# Side-chain requirements of a minibinder against a CBM-cenC domain

The target was a CBM-cenC domain-containing protein from Bacillaceae, possibly a single domain of it: MANYIQNGGFEQSTATSTDPSPFWTGGNVQVEGNGNQLLGINNIRIDVGGFISQALFLEVGREYTFKAAVRNAGNSGGTLEIFITGNQIRSFNTGIMTREPYAFYEFDFTAINAASTLVIGHTSGSSIRLDVISVVPVKL

The starting design was a helical minibinder of 86 residues: DKAMMEWIMIVLKELAGVLGVEVEDEKDNMESAKKIADKVIKALKKKKNPDFDKLADELKEIKKSGDQLGMLKIAFKILRSWYENQ

Folding the sequences together gives this model.
Amino acid sequence: MANYIQNGGFEQSTATSTDPSPFWTGGNVQVEGNGNQLLGINNIRIDVGGFISQALFLEVGREYTFKAAVRNAGNSGGTLEIFITGNQIRSFNTGIMTREPYAFYEFDFTAINAASTLVIGHTSGSSIRLDVISVVPVKL
Amino acid sequence: DKAMMEWIMIVLKELAGVLGVEVEDEKDNMESAKKIADKVIKALKKKKNPDFDKLADELKEIKKSGDQLGMLKIAFKILRSWYENQ
Repeated sequence: MANYIQNGGFEQSTATSTDPSPFWTGGNVQVEGNGNQLLGINNIRIDVGGFISQALFLEVGREYTFKAAVRNAGNSGGTLEIFITGNQIRSFNTGIMTREPYAFYEFDFTAINAASTLVIGHTSGSSIRLDVISVVPVKL
Repeated sequence: DKAMMEWIMIVLKELAGVLGVEVEDEKDNMESAKKIADKVIKALKKKKNPDFDKLADELKEIKKSGDQLGMLKIAFKILRSWYENQ
């Protein structure tokens, strides 16, 4: 399977719900849609202090790319935190993100631990919107 | 805030793990978070590194206030510092 993330576009989630299930857990979020998405019919909005998370089962020693489409939902900047427990943390400045269009943010990492949790959230600034989230092995 | 407490606990448990600190499975509440934070502060001070001393002091002050968002911010700041190898 190429993509280790399930429901990365929130297409299986219920529009307008504050529960991002299936596969995702979290809080202080809302599944939106209604034109706020990049692809399909849904996206997630993460409010300040909010997060989403999903279990990952990685192959130790294998290299992966995390990728997500992100845009600001307002005008204030903060820090988007991408946390892959036991493996990697990466932060992105949301102050450079526009309200339109979405831009892709990505990084590579090598798995140190097989059992992990992908956690995505932010602690300051305006709410943010995410869509099209993936974790895919780097092809060689 | 339930979601924020859950997130704080995830990050604090990760910090405890990378610092070699044992933590019990605890409820997702501020009392448990403060217990883990105390152990993290102690472990940071044992590293004898001025940058970790500063971060430990910062965590100590935020713990006292009970500020959930502040706790989450400092937990990530420490975790980033650990991963980036100051």

The site consisted mainly of β-strands. Binder helix 1 lay across target F51 and F83, with its W7 against a glycine-rich patch that included target G49, G50 and G121. Helix 4 ran from target V48 and T123 toward E81 and I89.

All structures and binding effects were computed, and none was tested experimentally. Each mutant added two edits to the baseline, the best design up to that point, so each outcome belongs to the pair.

## Helix 4 and the N-terminal contacts

In the models, L69T with R80W seemed to diminish affinity greatly. Binder L69 had rested against target V48 and T123, whereas the shorter threonine only grazed T123. Binder W80 lay along target I89, R90 and S91, but the arginine's salt bridge to target E81 was gone. The new surface probably could not repay the loss of a charge pair and a nonpolar contact, and the baseline was retained.

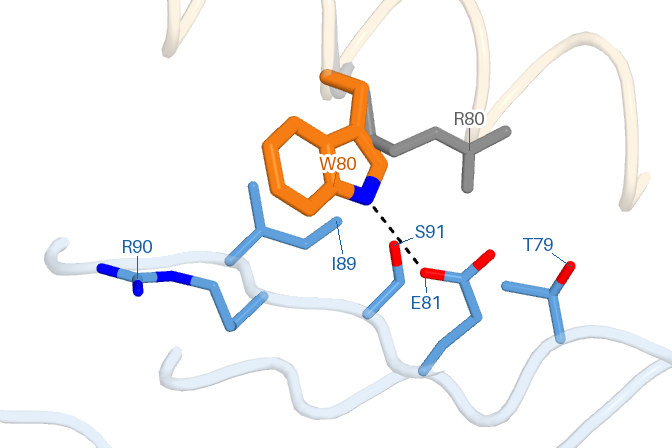
Binder R80W, with the old side chain in gray and the new in orange, beside target E81, I89, R90 and S91 in blue. Throughout, dashed lines are the polar contacts of just the one model drawn; some don't hold up in repeat predictions, and the text doesn't count them.

With D1L and L69F applied, predicted binding was sharply reduced. Leucine lacks the side-chain chemistry for the hydrogen bond that binder D1 had made to target N28, and a rigid ring may have fitted poorly beside target V48 and T123. The mutant could not be placed reliably, leaving both explanations tentative, and it was discarded.

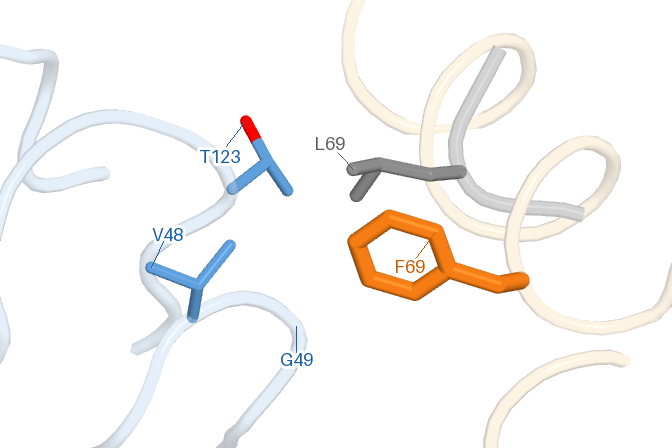
Binder L69F near target V48, G49 and T123.

The pair E6D and F76R was classed by prediction as strongly affinity-reducing. Binder E6 had lain against target F51, and F76 against target E81 and I89. Aspartate shortens the reach of the first, while arginine replaces a flat nonpolar face with a flexible, charged chain. No dependable complex emerged to show whether it could pair with target E81, and neither edit was kept.

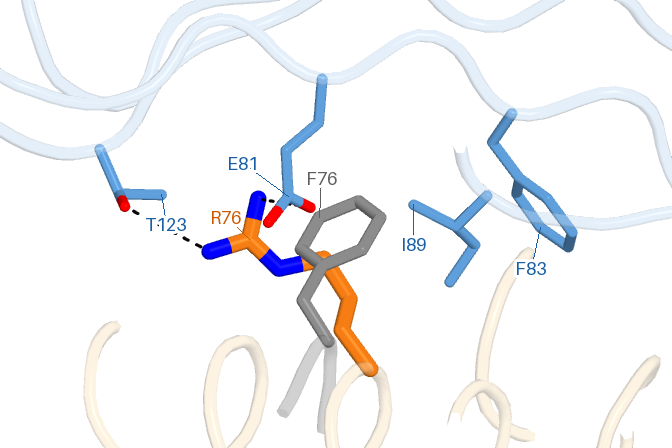
Binder F76R among target E81, F83, I89 and T123.

Relative to the baseline, A3R with F76G was predicted to disfavor complex formation heavily. The small binder A3 had sat against target G27, where arginine may have lacked room. Glycine removed the ring covering target E81 and I89, and it also tends to destabilize helices. The binding geometry was uncertain, and the pair was dropped.

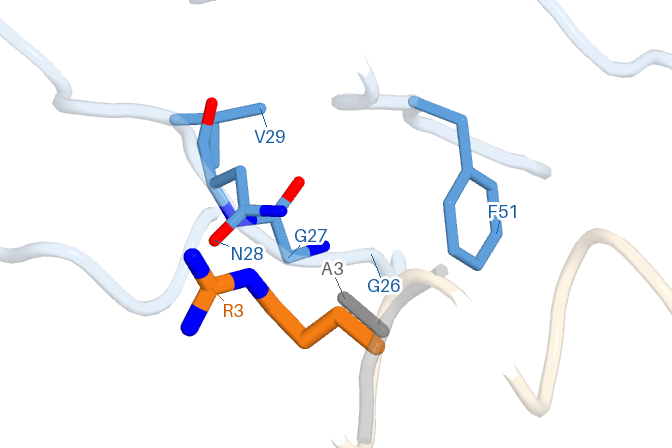
Binder A3R, laid onto the earlier design's pose, near target G27, N28 and F51.

The mutant carrying L69M and E84D outperformed the baseline in predicted binding and replaced it. Binder M69 kept the contact with target T123 but not V48, while binder I10 gained one with target F51. Binder position 84 had no persistent partner before or after. An unbranched, flexible methionine may suit this spot better than threonine or phenylalanine, although its contribution was not isolated.

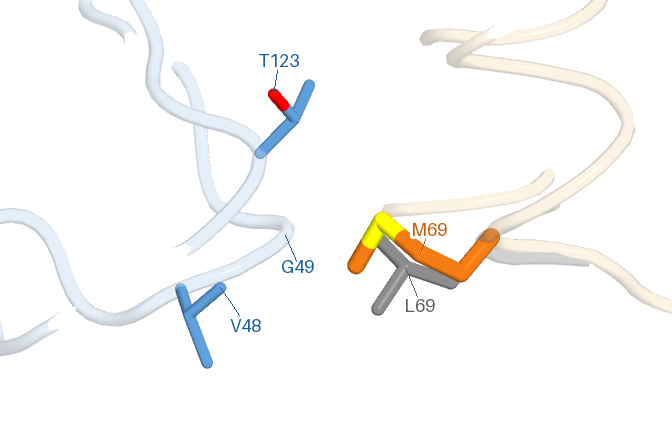
Binder L69M beside target V48, G49 and T123.

## The surface around target F51 and T123

Together, E6Q and G17K seemed to enhance the modeled affinity, and both were carried forward. Binder Q6 lay against target F51 as glutamate had, offering the same length without a negative charge beside the ring. Binder position 17, also in helix 1, engaged the target in neither form. The contacts did not explain the gain, though the shift toward positive charge may have mattered.

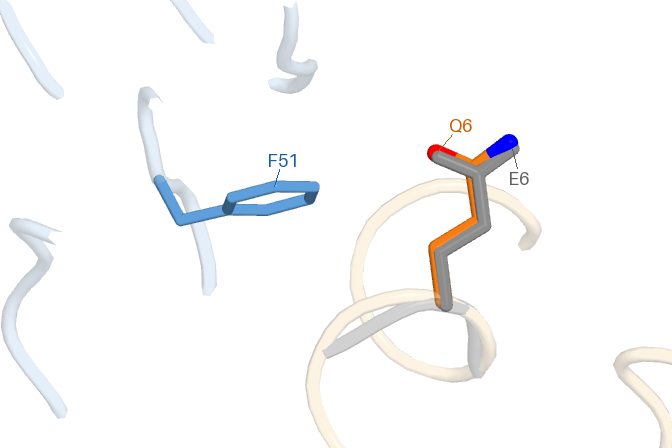
Binder E6Q next to target F51.

Once W7S and Y83N were applied, binding was expected to be much weaker. Binder W7 had spanned target G49 to F51, V119 and G121 to T123, and binder Y83 had leaned on target I89. Small polar replacements presumably stripped too much nonpolar surface from both helices. No trustworthy arrangement was found, and the baseline stood.

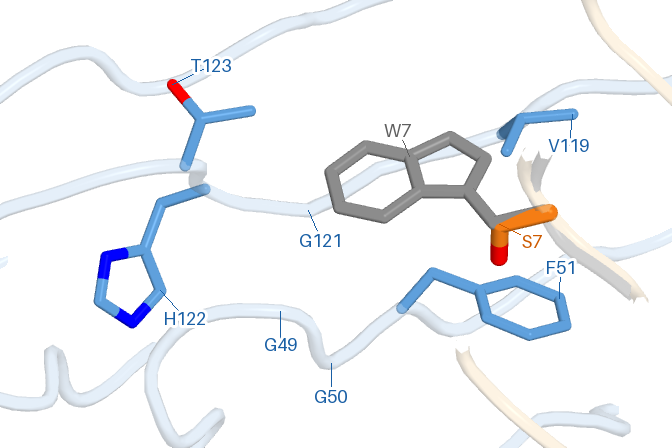
Binder W7S, laid onto the earlier design's pose, with target G49, G50, F51, V119 and G121.

The prediction for A3M with K73L was a large loss of affinity. In this baseline, binder A3 was tucked against target G27, N28 and F51, and K73 lay on target T123. Methionine may have crowded the first site, while leucine exchanged a long, charged chain for a branched one at the second. The new contacts could not be resolved, and the edits were set aside.

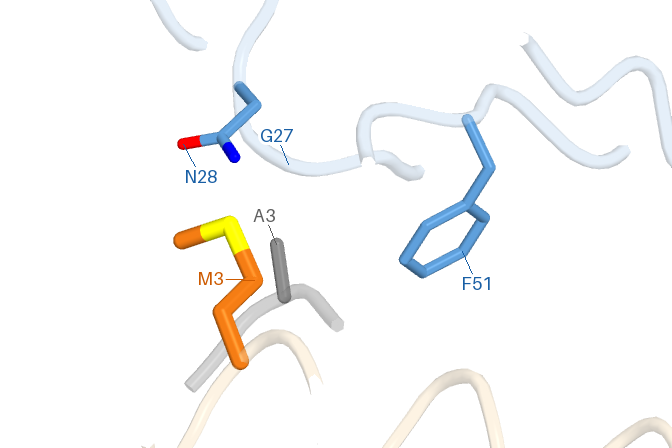
Binder A3M near target G27, N28 and F51.

Compared with the baseline, L72F with Y83T appeared in the models to disfavor the complex strongly. These helix 4 edits added bulk where binder L72 had met target T123 and removed the ring that had met target I89. Crowding at one point and a gap at the other are plausible, but the mutant had no well-defined placement to confirm this and was not retained.

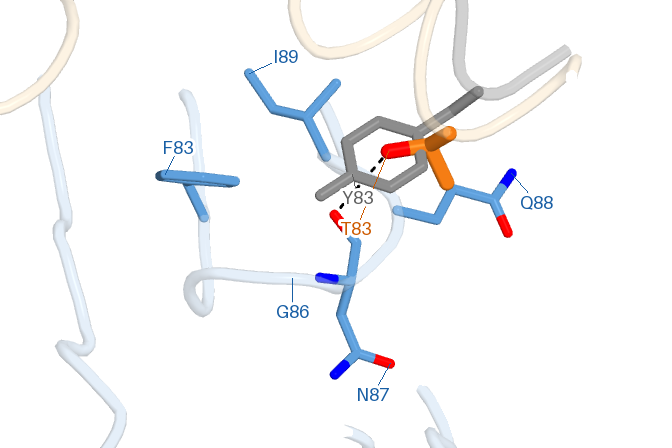
Binder Y83T with target F83, G86, N87, Q88 and I89.

The computed binding of the W7L and S32T mutant surpassed that of the baseline, making it the new baseline. Of the tryptophan's partners, binder L7 kept only target F51, while position 32 in helix 2 made no steady contact. Binder M4 now reached target G49, F76 reached target T123, and Y83 hydrogen-bonded to the backbone of target N87. Binder V11 and F76 lost target F83, and M69 lost target T123. A smaller but still nonpolar residue may have let the helices settle more favorably.

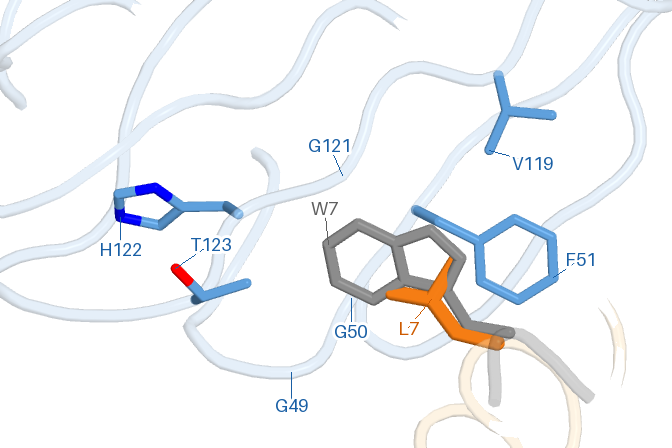
Binder W7L beside target G49, G50, F51, V119 and G121.

Combining A3L with L7V seemed to diminish predicted affinity severely. Both new side chains touched target F51, but binder position 3 left target G27 and N28, Q6 and I10 lost F51, and D1 lost its hydrogen bond to N28. Gains elsewhere, including binder V11 and F76 on target F83, apparently did not compensate. The altered side-chain sizes may have displaced the start of helix 1, and the pair was rejected.

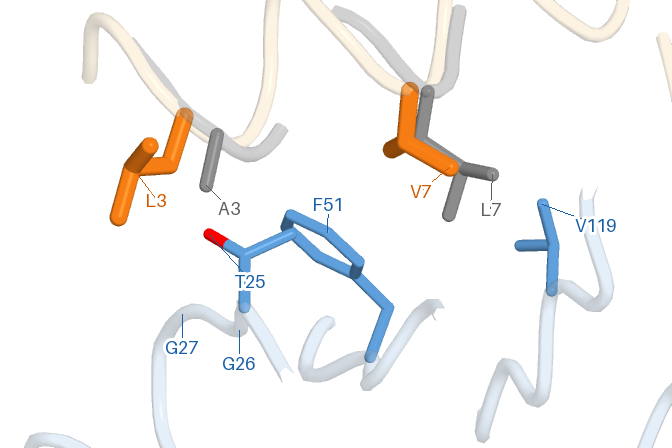
Binder A3L and L7V, with the old binder laid onto the new pose, near target G27, F51 and V119.

## The periphery and the central strands

With E24D and W82Y applied, predicted binding was roughly maintained. Neither binder position 24, in a loop, nor 82, in helix 4, held a lasting target contact before or after. Conservative changes outside the interface would be expected to matter little, and the baseline was left as it was.

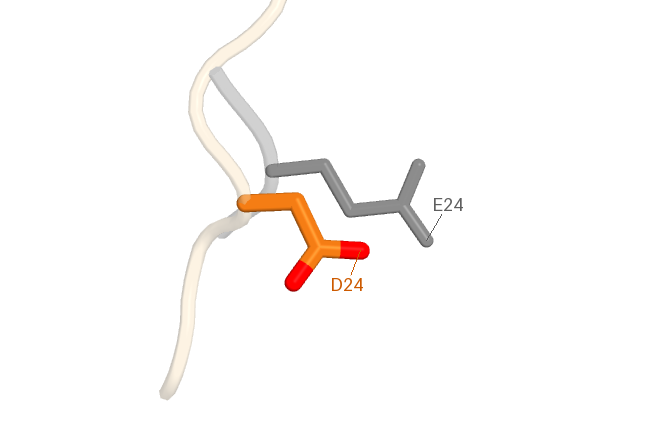
Binder E24D, with no target residue close enough to be drawn.

The combination of D1Y and F76L was modeled as strongly affinity-reducing. Binder Y1 merely brushed target N28, where aspartate had formed a hydrogen bond. Binder L76 kept target E81 but lost I89 and T123, suggesting that leucine could not match the ring's span. Binder R80 gained a hydrogen bond to target S91, while M69 lost a contact it had with target V48 in this baseline. Neither edit was adopted.

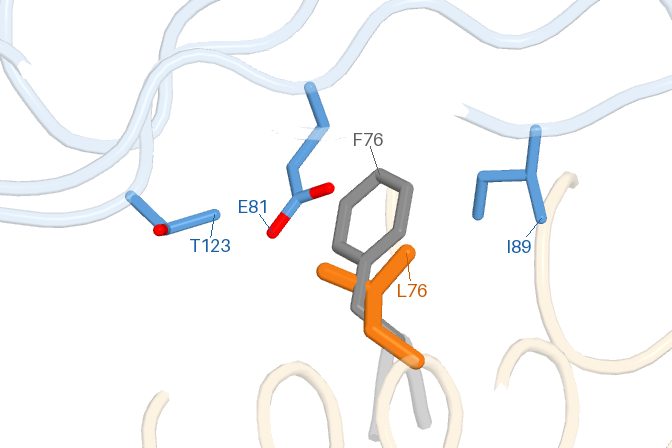
Binder F76L with target E81, I89 and T123.

Against the baseline, I10F with L72A was computed to make complex formation far less favorable. Binder F10 kept target F51 and added V119, whereas A72 scarcely reached target T123. Binder A3, L7 and M69 also gained contacts, with target F51, G121 and T123 respectively. The loss despite these additions may reflect missing support at position 72 or strain from the larger ring, and the mutant was discarded.

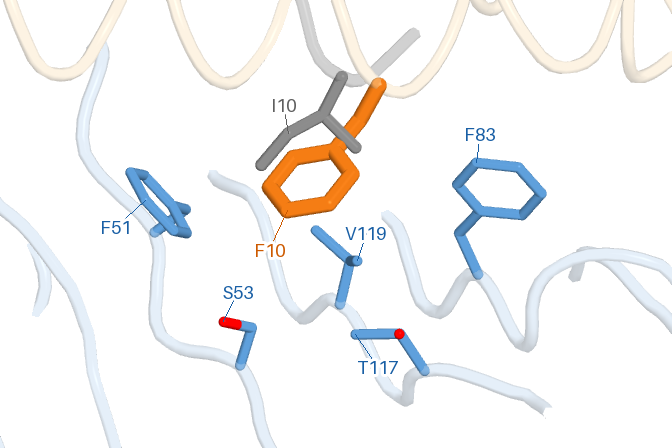
Binder I10F among target F51, S53, F83 and V119.

The L15A and E24D mutant outperformed the baseline in modeled binding and took its place. Neither position contacted the target steadily in either form. Elsewhere, binder M69 moved from target V48 to T123, R80 hydrogen-bonded to target S91, and Y83 gained target F83, while E14 lost its bond to the backbone of target G86. Since E24D had been part of a neutral pair, an indirect effect of L15A on the seating of helix 1 is plausible but unproven.

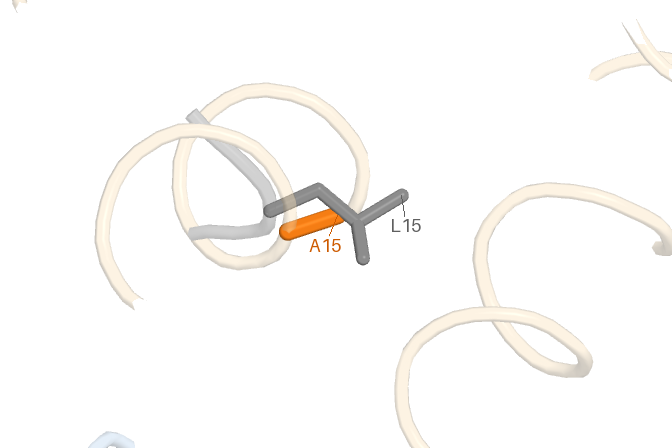
Binder L15A, with no target residue near enough to be shown.

## Helix 1 and its neighbors in helix 4

By prediction, L7F with K73E seemed to diminish affinity. Binder F7 kept target F51 and added G49, G50 and G121, recovering part of the tryptophan's footprint, and E73 lay on target T123 as lysine had. No lost contact accounted for the result. Renewed bulk at position 7 or the charge reversal at 73 could have been responsible, and the baseline was kept.

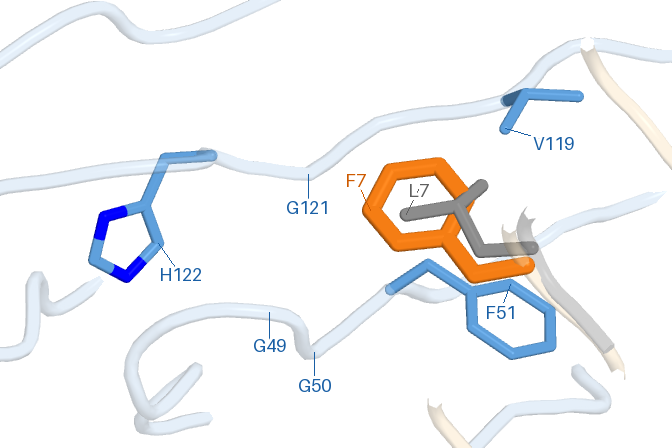
Binder L7F beside target G49, G50, F51 and G121.

With I10L and E14L in place, expected binding fell steeply. Binder I10 had touched target F51, and E14 had lain against target F83 and T85. The leucines changed the branching of one side chain and removed the charge of the other, perhaps a poor match for the polar groups near T85. The mutant's position on the target remained unclear, and it was not pursued.

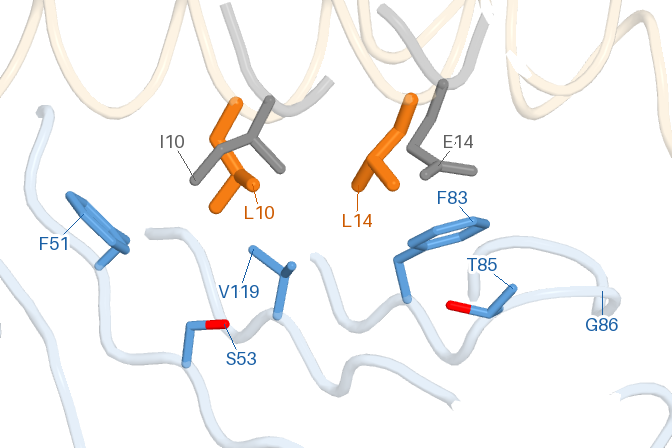
Binder E14L and I10L near target F51, F83, T85 and G86.

Relative to the baseline, L7V with F76N was predicted to disfavor complex formation greatly. The binder adopted a different orientation, in which V7 still touched target F51. Binder position 76 left target E81, I89 and T123, instead meeting target F83 and hydrogen-bonding to the backbone of G86 and N87. These polar bonds apparently did not make up for the lost packing, and the edits were dropped.

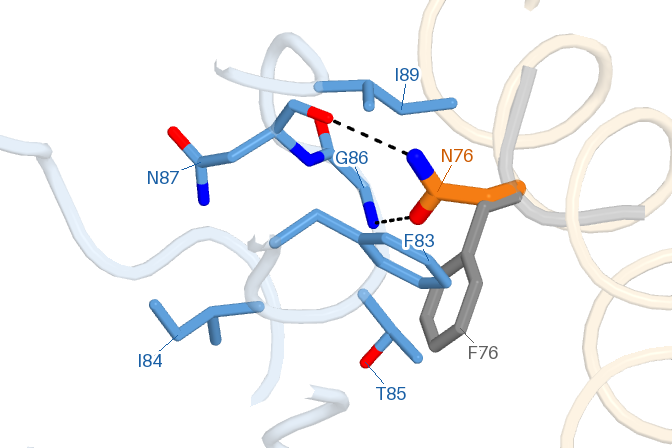
Binder F76N, with the old binder laid onto the new pose, near target F83, G86, N87 and I89.

## The interface as a whole

The best design combined E6Q, W7L, L15A, G17K, E24D, S32T, L69M and E84D. It had a confidently modeled interface and was predicted to bind far better than the starting design.

Its sequence was: DKAMMQLIMIVLKEAAKVLGVEVDDEKDNMETAKKIADKVIKALKKKKNPDFDKLADELKEIKKSGDQMGMLKIAFKILRSWYDNQ

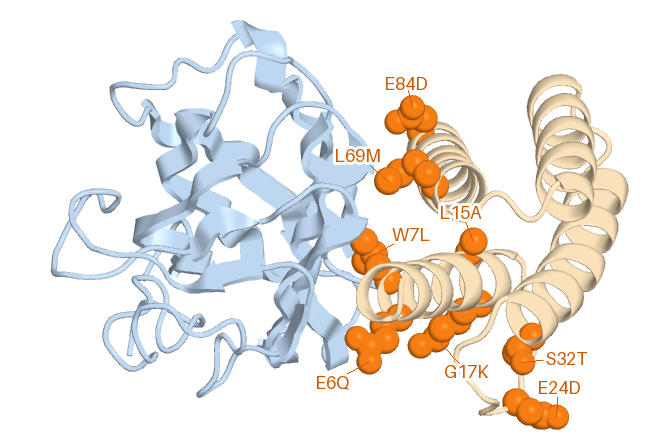
The final complex, with the target in pale blue, the binder in pale orange and side chains that differ from the start as orange spheres.

Because edits came in pairs, the preferences at single positions are inferences. On binder helix 1, the predictions favored medium-sized, uncharged side chains around target F51, namely Q6, L7 and I10. Leucine at position 7 fared better than larger aromatic or smaller residues, suggesting that fit mattered more than coverage. The favored arrangement also had D1 hydrogen-bonded to target N28, a small A3 against target G27 and N28, M4 on target G49, and E14 over target F83 and T85.

On helix 4, the predictions favored the aliphatic chains of M69, L72 and K73 around target T123, and an aromatic F76 spanning target E81, I89 and T123. Binder L79, never varied, covered target F83 and I89. Binder R80 supplied a positive charge for target E81 and a hydrogen bond to S91, while binder Y83 joined ring packing on target F83 and I89 with hydrogen bonds to the backbone of target G86 and N87.

The predictions argued against enlarging binder position 3, removing the rings at 76 or 83, resizing L72, and placing hydrophobic residues at 1, 14 or 80. They favored preserving these contacts while adjusting side-chain size, flexibility and charge around them.